Biochemist: The target is a bacterial transferase, possibly one domain of it: MKKVLTYGTFDLLHHGHINLLKRAKALGDYLTVAVSTDEFNLGKGKVCTYPYEERAQILEAIRYVDKVIPESNWEQKIRDVQENDIDVFVIGDDWKGKFDFLKEYCQVVYLPRTEGISTTQIKETLSGQ

The starting design is a 73-residue minibinder: SLEQPTYPELKRAHRELRGATTNARVIELLDEAKELMKLYDVRMAAGDDDDTDPAFDLIAMAVQEGLAIQAAQ

Backbone model:
Amino acid sequence: MKKVLTYGTFDLLHHGHINLLKRAKALGDYLTVAVSTDEFNLGKGKVCTYPYEERAQILEAIRYVDKVIPESNWEQKIRDVQENDIDVFVIGDDWKGKFDFLKEYCQVVYLPRTEGISTTQIKETLSGQ
Amino acid sequence: SLEQPTYPELKRAHRELRGATTNARVIELLDEAKELMKLYDVRMAAGDDDDTDPAFDLIAMAVQEGLAIQAAQ
């Protein structure tokens, strides 16, 4: 069984999130998604529309997602890879090369984003901006 | 704290360490973090917060490594 890990906030889900999750799942058999907690996001200067519990619940309902774990600090990636027996770490290709330190522990794959949509654009549309 | 720093705490730690250190490796880490902070600030101001999470992690890693090296001297 080939296990895949990806990270994100996953607030206000859109088809770009679904494309990423589908592509990540297709790299293996079991997809774990680490979802940033509200406290961690506040420390970064982010306020989500949905609290962590709702973002996690929504993700757990997506057919490509097999497991959700919390992301509560910046240091947990190596631990998450090791404790969840991860074979493939997936991140957006805007960060190509920046997470290569994980190659000691698993395969690292950089995937392109779906153009023209983001959580920020959805928030702006809803606020009339 | 090294465990769950906020972004303002990381910026403060960066500034204080940059002013205190003469270690070449620490300076290199802090310069890398500074470039990432510039990117992070621009993306946060533009409202592109889906892309900012990896920058935060990389900033935290660089600052914390710099602090660990400085403390070991």
């Amino acid at each position: 069984m080939k296990k895949v890990l990806t990270y994100g906030t996953f607030d206000l889900l859109h088809h770009g999130h679904i494309n990423l999750l589908k592509r990540a799942k297709a790299l293996g058999d079991y997809l774990t998604v680490a979802v940033s907690t509200d406290e961690f996001n506040l420390g970064k200067g982010k306020v989500c529309t949905y609290p962590y519990e709702e973002r996690a619940q929504i993700l757990e309902a997506i057919r490509y997602v097999d497991k959700v774990i919390p992301e509560s600090n910046w240091e947990q990636k190596i631990r998450d890879v090791q404790e969840n027996d991860i074979d493939v770490f997936v991140i957006g290709d805007d960060w190509k090369g920046k997470f290569d330190f994980l190659k000691e522990y698993c395969q690292v794959v950089y995937l392109p984003r779906t153009e023209g949509i983001s959580t920020t654009q959805i928030k702006e549309t809803l606020s009339g901006q | 704290s090294l465990e769950q720093p906020t972004y303002p705490e990381l910026k403060r730690a960066h500034r204080e360490l940059r002013g205190a250190t003469t270690n070449a490796r620490v300076i290199e880490l802090l310069d890398e973090a500074k470039e990432l902070m510039k990117l992070y600030d621009v993306r946060m101001a533009a409202g592109d917060d889906d892309d900012t999470d990896p920058a935060f992690d990389l900033i935290a890693m660089a600052v914390q490594e710099g602090l660990a090296i400085q403390a070991a001297q």

Where do they meet?

Structural biologist: The binder's third helix lies against a hydrophobic target surface including Trp74, Ile91, Trp95 and Phe99, while its aspartates pair with target Lys44, Lys46, Lys77 and Arg113. Every structure and outcome here is computed, not measured.

Biochemist: What happens with tyrosine 7 to asparagine plus leucine 58 to valine in the binder?

Structural biologist: Tyr7 shares a backbone hydrogen bond with target Gly43, and Leu58 contacts target Lys98 and Phe99. Computed binding goes down sharply. No reliable complex emerges, and neither substitution can be blamed alone.

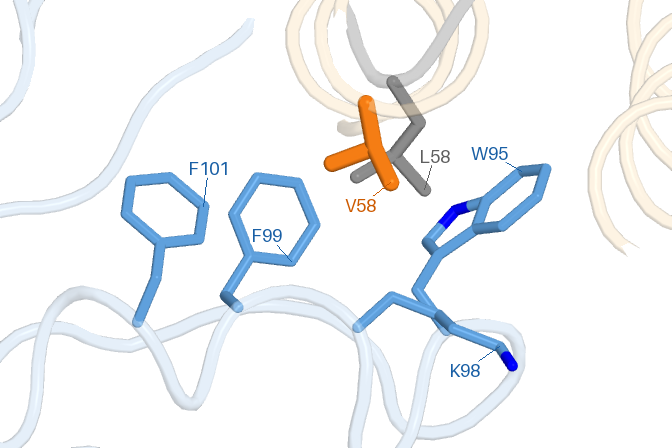
Leucine 58 to valine, old side chain gray and new orange, with target Trp95, Lys98 and Phe99 in blue. Each close-up shows one of several predicted models, with close polar atoms joined by dashes; the text counts only contacts that most of the models share.

Biochemist: And glycine 47 to threonine with aspartate 57 to tyrosine?

Structural biologist: The Gly47 backbone hydrogen-bonds to target Thr120; Asp57 forms a salt bridge with target Lys77, near target Glu71. Computed binding goes far down. The binder's placement becomes uncertain, so contacts cannot explain it.

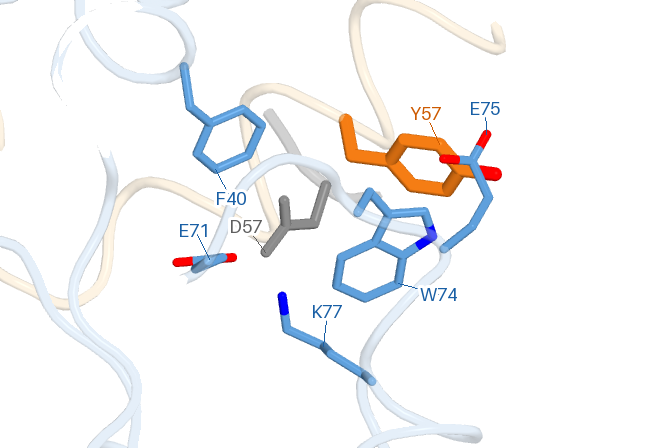
Aspartate 57 to tyrosine, with target Glu71, Trp74 and Lys77.

Biochemist: What about aspartate 50 to glutamate?

Structural biologist: Asp50 hydrogen-bonds to target Thr119. Computed binding goes up, making this the parent, the design later steps build on. Glu50 bonds to target His14 and His17 instead, probably helped by its longer reach.

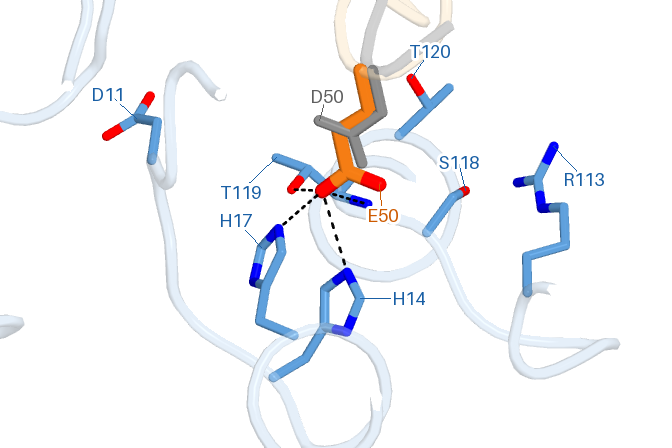
Aspartate 50 to glutamate, with target His14, His17 and Thr119.

Biochemist: Leucine 58 to isoleucine, together with methionine 61 to histidine?

Structural biologist: Leu58 rests against target Trp95, Lys98 and Phe99, and Met61 against target Trp74 and Phe101. Computed binding goes down steeply. Each position loses its phenylalanine contact, suggesting poorer hydrophobic packing, though their effects cannot be separated.

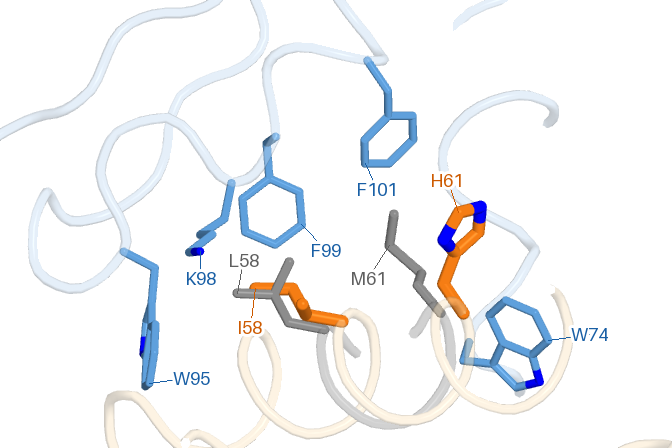
Leucine 58 to isoleucine and methionine 61 to histidine, with target Trp74, Phe99 and Phe101.

Biochemist: How does aspartate 57 to glutamate fare?

Structural biologist: Asp57 pairs with target Lys77 and now touches target Phe99. Computed binding goes down a long way. Glu57 keeps the salt bridge but contacts target Trp74 instead of Phe99, so charge alone seems insufficient.

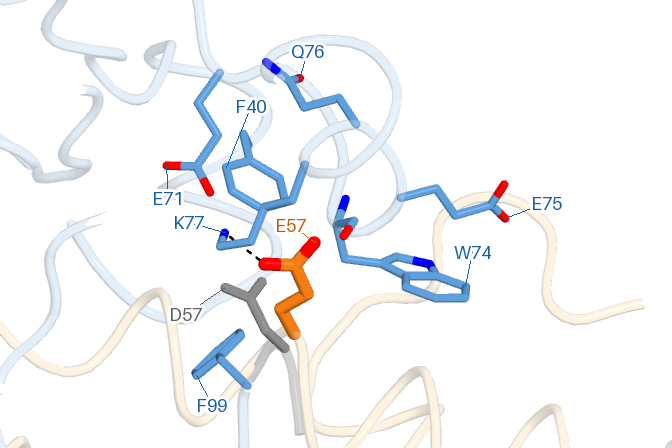
Aspartate 57 to glutamate, with target Trp74, Lys77 and Phe99.

Biochemist: And aspartate 51 to glycine?

Structural biologist: Asp51, early in helix 3, pairs with target Arg113 but sits near target Asp94. Computed binding goes up, and this becomes the parent. Gly51 only grazes target Trp95, while binder Asp48 takes over the salt bridge. Relieving repulsion or crowding may explain the gain.

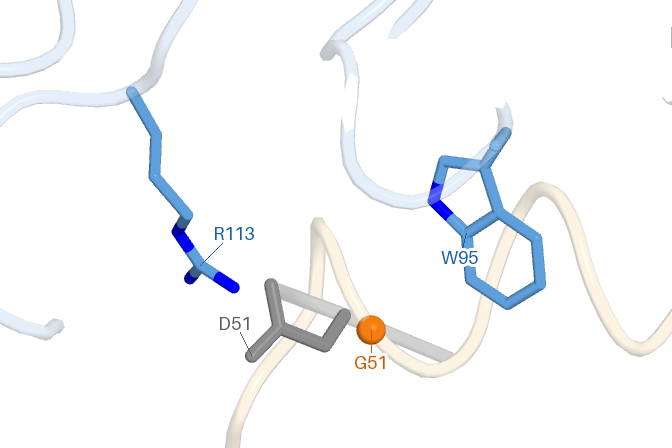
Aspartate 51 to glycine, with target Trp95 and Arg113.

Biochemist: Proline 54 to isoleucine?

Structural biologist: Pro54 nestles against target Ile91, Trp95 and Phe99. This step sends computed binding far down. Isoleucine touches the same residues, but contacts elsewhere vanish, including binder Thr52's hydrogen bond to target Lys46. Proline may set the local backbone shape.

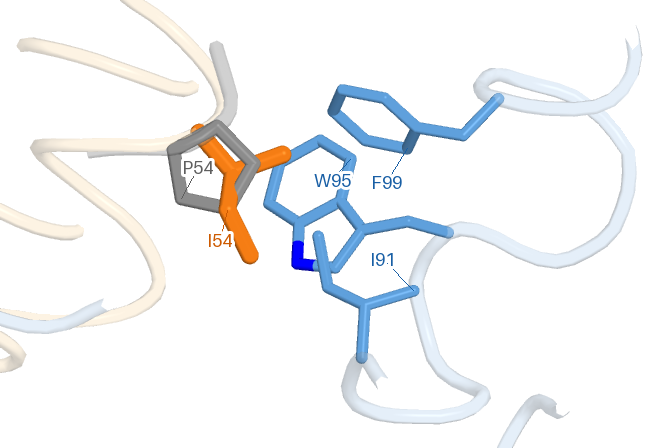
Proline 54 to isoleucine, with target Ile91, Trp95 and Phe99.

Biochemist: What does glycine 51 to tryptophan do?

Structural biologist: Gly51 has just that glancing contact with target Trp95. Computed binding goes down heavily. Trp51 reaches target Leu20, Val90, Ile91 and Leu111, but polar links from binder Glu50 and Thr52 disappear. Its bulk probably forces a less favorable pose.

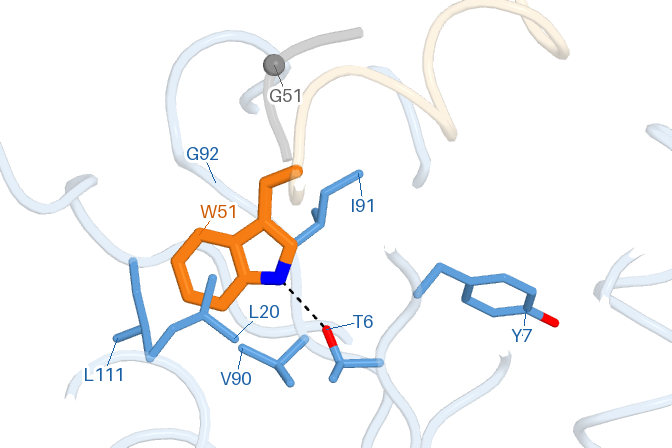
Glycine 51 to tryptophan, the old binder overlaid on the new pose, with target Leu20, Val90 and Ile91.

Biochemist: And aspartate 53 to tryptophan?

Structural biologist: Asp53 hydrogen-bonds to target Thr9 and pairs with target Lys44 and Lys46. Computed binding is about unchanged, so the parent stays. Trp53 lies against target Tyr7, Gly8, Lys77 and Ile91; that packing may offset the lost polar contacts.

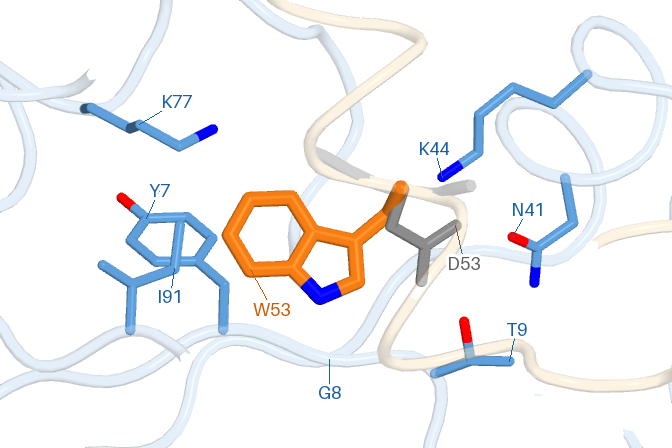
Aspartate 53 to tryptophan, with target Tyr7, Thr9, Lys44 and Ile91.

Biochemist: Leucine 58 to tyrosine?

Structural biologist: Leu58 spans target Trp95, Lys98 and Phe99. Computed binding goes down markedly. Tyr58 retains only the lysine contact, suggesting its ring fits this aromatic patch poorly.

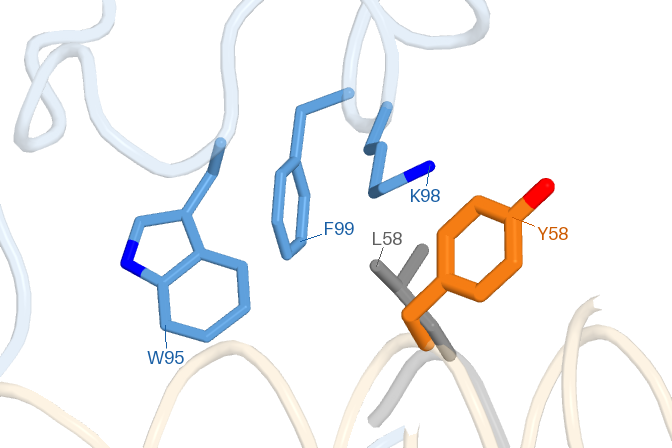
Leucine 58 to tyrosine, with target Trp95, Lys98 and Phe99.

Biochemist: How about aspartate 57 to methionine?

Structural biologist: Asp57 touches target Trp74 and Phe99 besides pairing with Lys77. Computed binding goes sharply down. Met57 adds contact with target Phe101 but cannot form the salt bridge, and binder Phe56 loses target Trp74. Given the glutamate result, this position apparently needs a short acid.

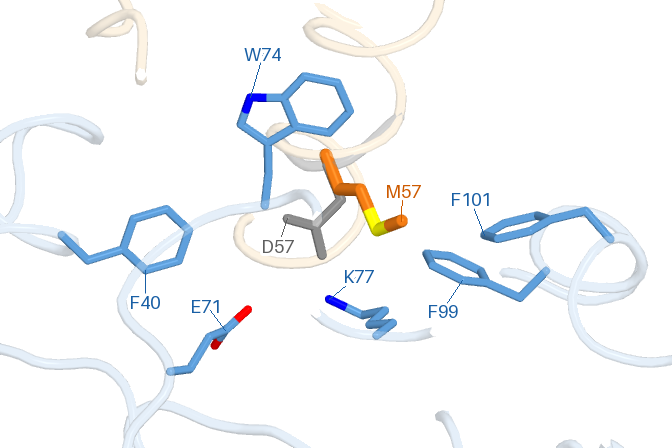
Aspartate 57 to methionine, with target Trp74, Lys77 and Phe101.

Biochemist: Tyrosine 7 to glutamate, with aspartate 48 to asparagine?

Structural biologist: Tyr7, in helix 1, contacts target Gly43 and Lys44; Asp48, in a loop, pairs with target Arg113. Together the substitutions take computed binding far down. With no dependable model of the complex, the cause stays open.

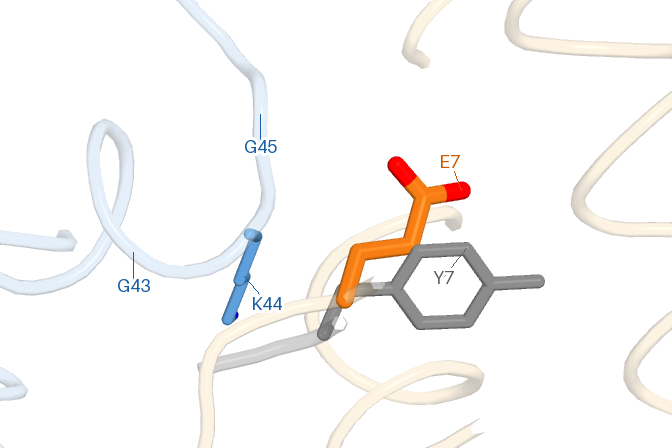
Tyrosine 7 to glutamate, with target Gly43, Lys44 and Gly45.

Biochemist: What about glycine 47 to threonine alone?

Structural biologist: This loop glycine bonds through its backbone to target Thr120. Computed binding goes down. Thr47 keeps that bond, but binder Asp48 loses target Arg113, perhaps because a branched residue reshapes the loop.

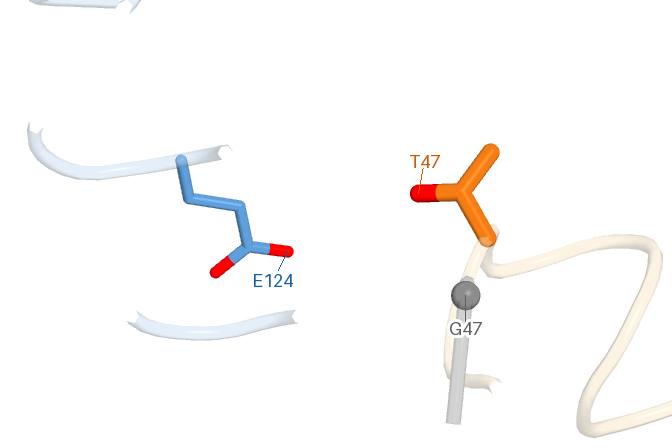
Glycine 47 to threonine, the old binder overlaid on the new pose, with target Glu124.

Biochemist: And glutamine 4 to asparagine?

Structural biologist: Gln4, in the N-terminal loop, touches target Asn73. Computed binding goes up, giving a new parent. Asn4 keeps that contact and hydrogen-bonds to the backbone of target Ser72, as glutamine does in the starting design. The shorter amide may be better placed here.

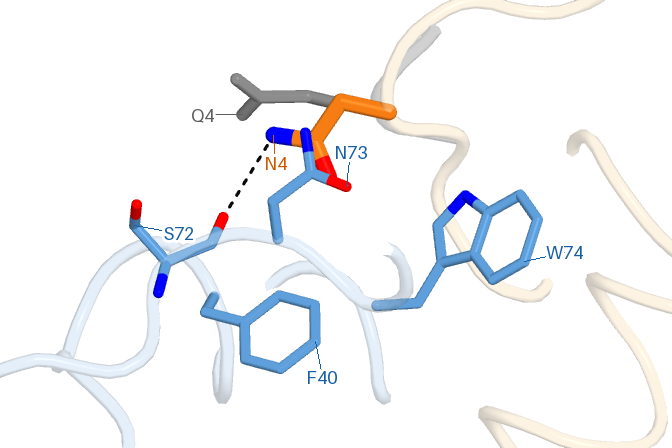
Glutamine 4 to asparagine, with target Ser72 and Asn73.

Biochemist: Leucine 58 to methionine?

Structural biologist: Leu58 still meets target Trp95, Lys98 and Phe99. Here computed binding goes down. Both Met58 and binder Leu39 lose the tryptophan contact, so leucine's shape seems to matter beyond its hydrophobicity.

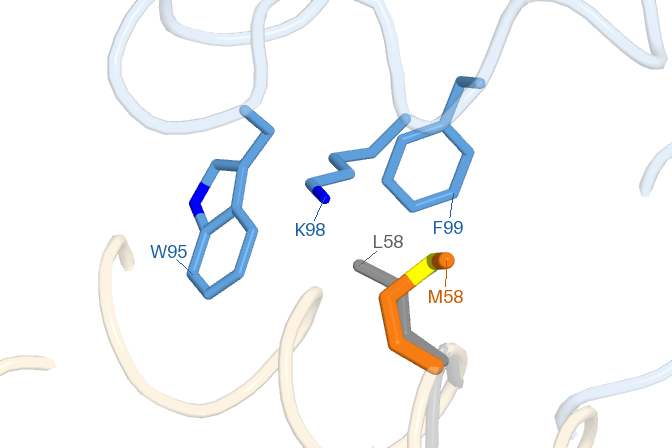
Leucine 58 to methionine, with target Trp95, Lys98 and Phe99.

Biochemist: What follows from alanine 46 to serine?

Structural biologist: Ala46 ends helix 2, its backbone hydrogen-bonded to target Thr120. With serine, computed binding goes down. Ser46 makes no persistent target contact, possibly because its lower helix propensity loosens this turn.

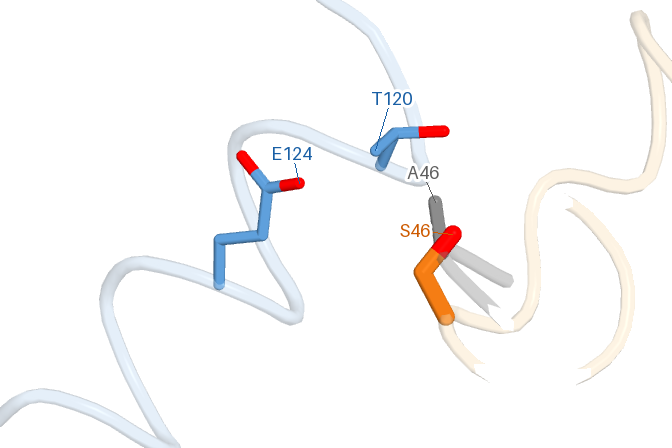
Alanine 46 to serine, with target Thr120 and Glu124.

Biochemist: And tyrosine 40 to phenylalanine with arginine 43 to tyrosine?

Structural biologist: Both sit in helix 2, where Tyr40 hydrogen-bonds to the backbone of target Lys44 and Arg43 lies near target Arg113. Computed binding goes up, and both substitutions are kept. Binder Phe40 leans on target Lys44, and Tyr43 meets target Trp95 as binder Leu39 loses it. Less repulsion and new aromatic packing may help, but neither substitution is isolated.

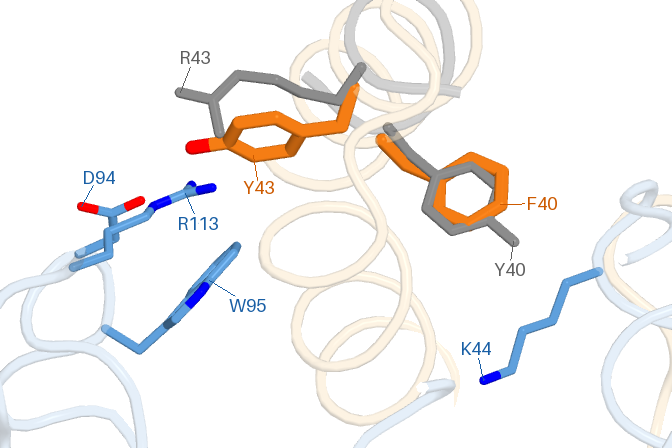
Tyrosine 40 to phenylalanine and arginine 43 to tyrosine, with target Lys44, Trp95 and Arg113.

Biochemist: Which design comes out best overall?

Structural biologist: The one carrying Asn4, Phe40, Tyr43, Glu50 and Gly51, with computed binding far above the start: SLENPTYPELKRAHRELRGATTNARVIELLDEAKELMKLFDVYMAAGDDEGTDPAFDLIAMAVQEGLAIQAAQ

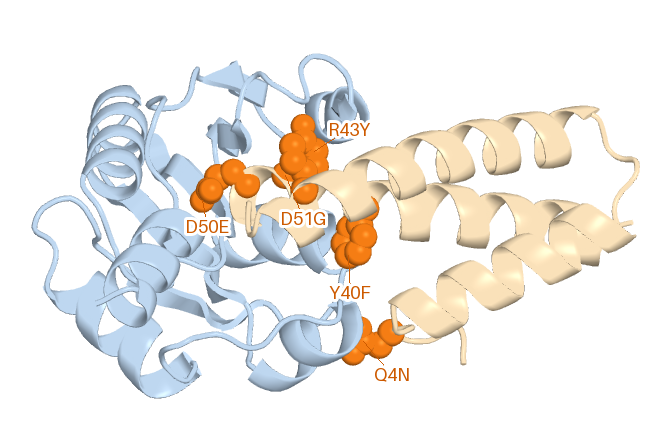
The final complex, target pale blue and binder pale orange, with side chains that differ from the start as orange spheres.

Biochemist: So what does this target want from a binder?

Structural biologist: The predictions favor a closely fitted third helix. Binder Pro54 and Leu58 cover target Trp95 and Phe99, while binder Phe56 and Met61 meet target Trp74. Acids face the target's basic residues, notably binder Asp57 at Lys77 and binder Asp48 at Arg113, although position 53 tolerates tryptophan.

Elsewhere on the binder, they favor glutamate at 50, glycine at 47 and 51, alanine at 46, asparagine at 4, and Phe40 with Tyr43. They argue against bulk at 51 and against replacing Pro54, Asp57 or Leu58, even conservatively at the latter two. Like charges beside target Asp94 and Arg113 are probably also best avoided.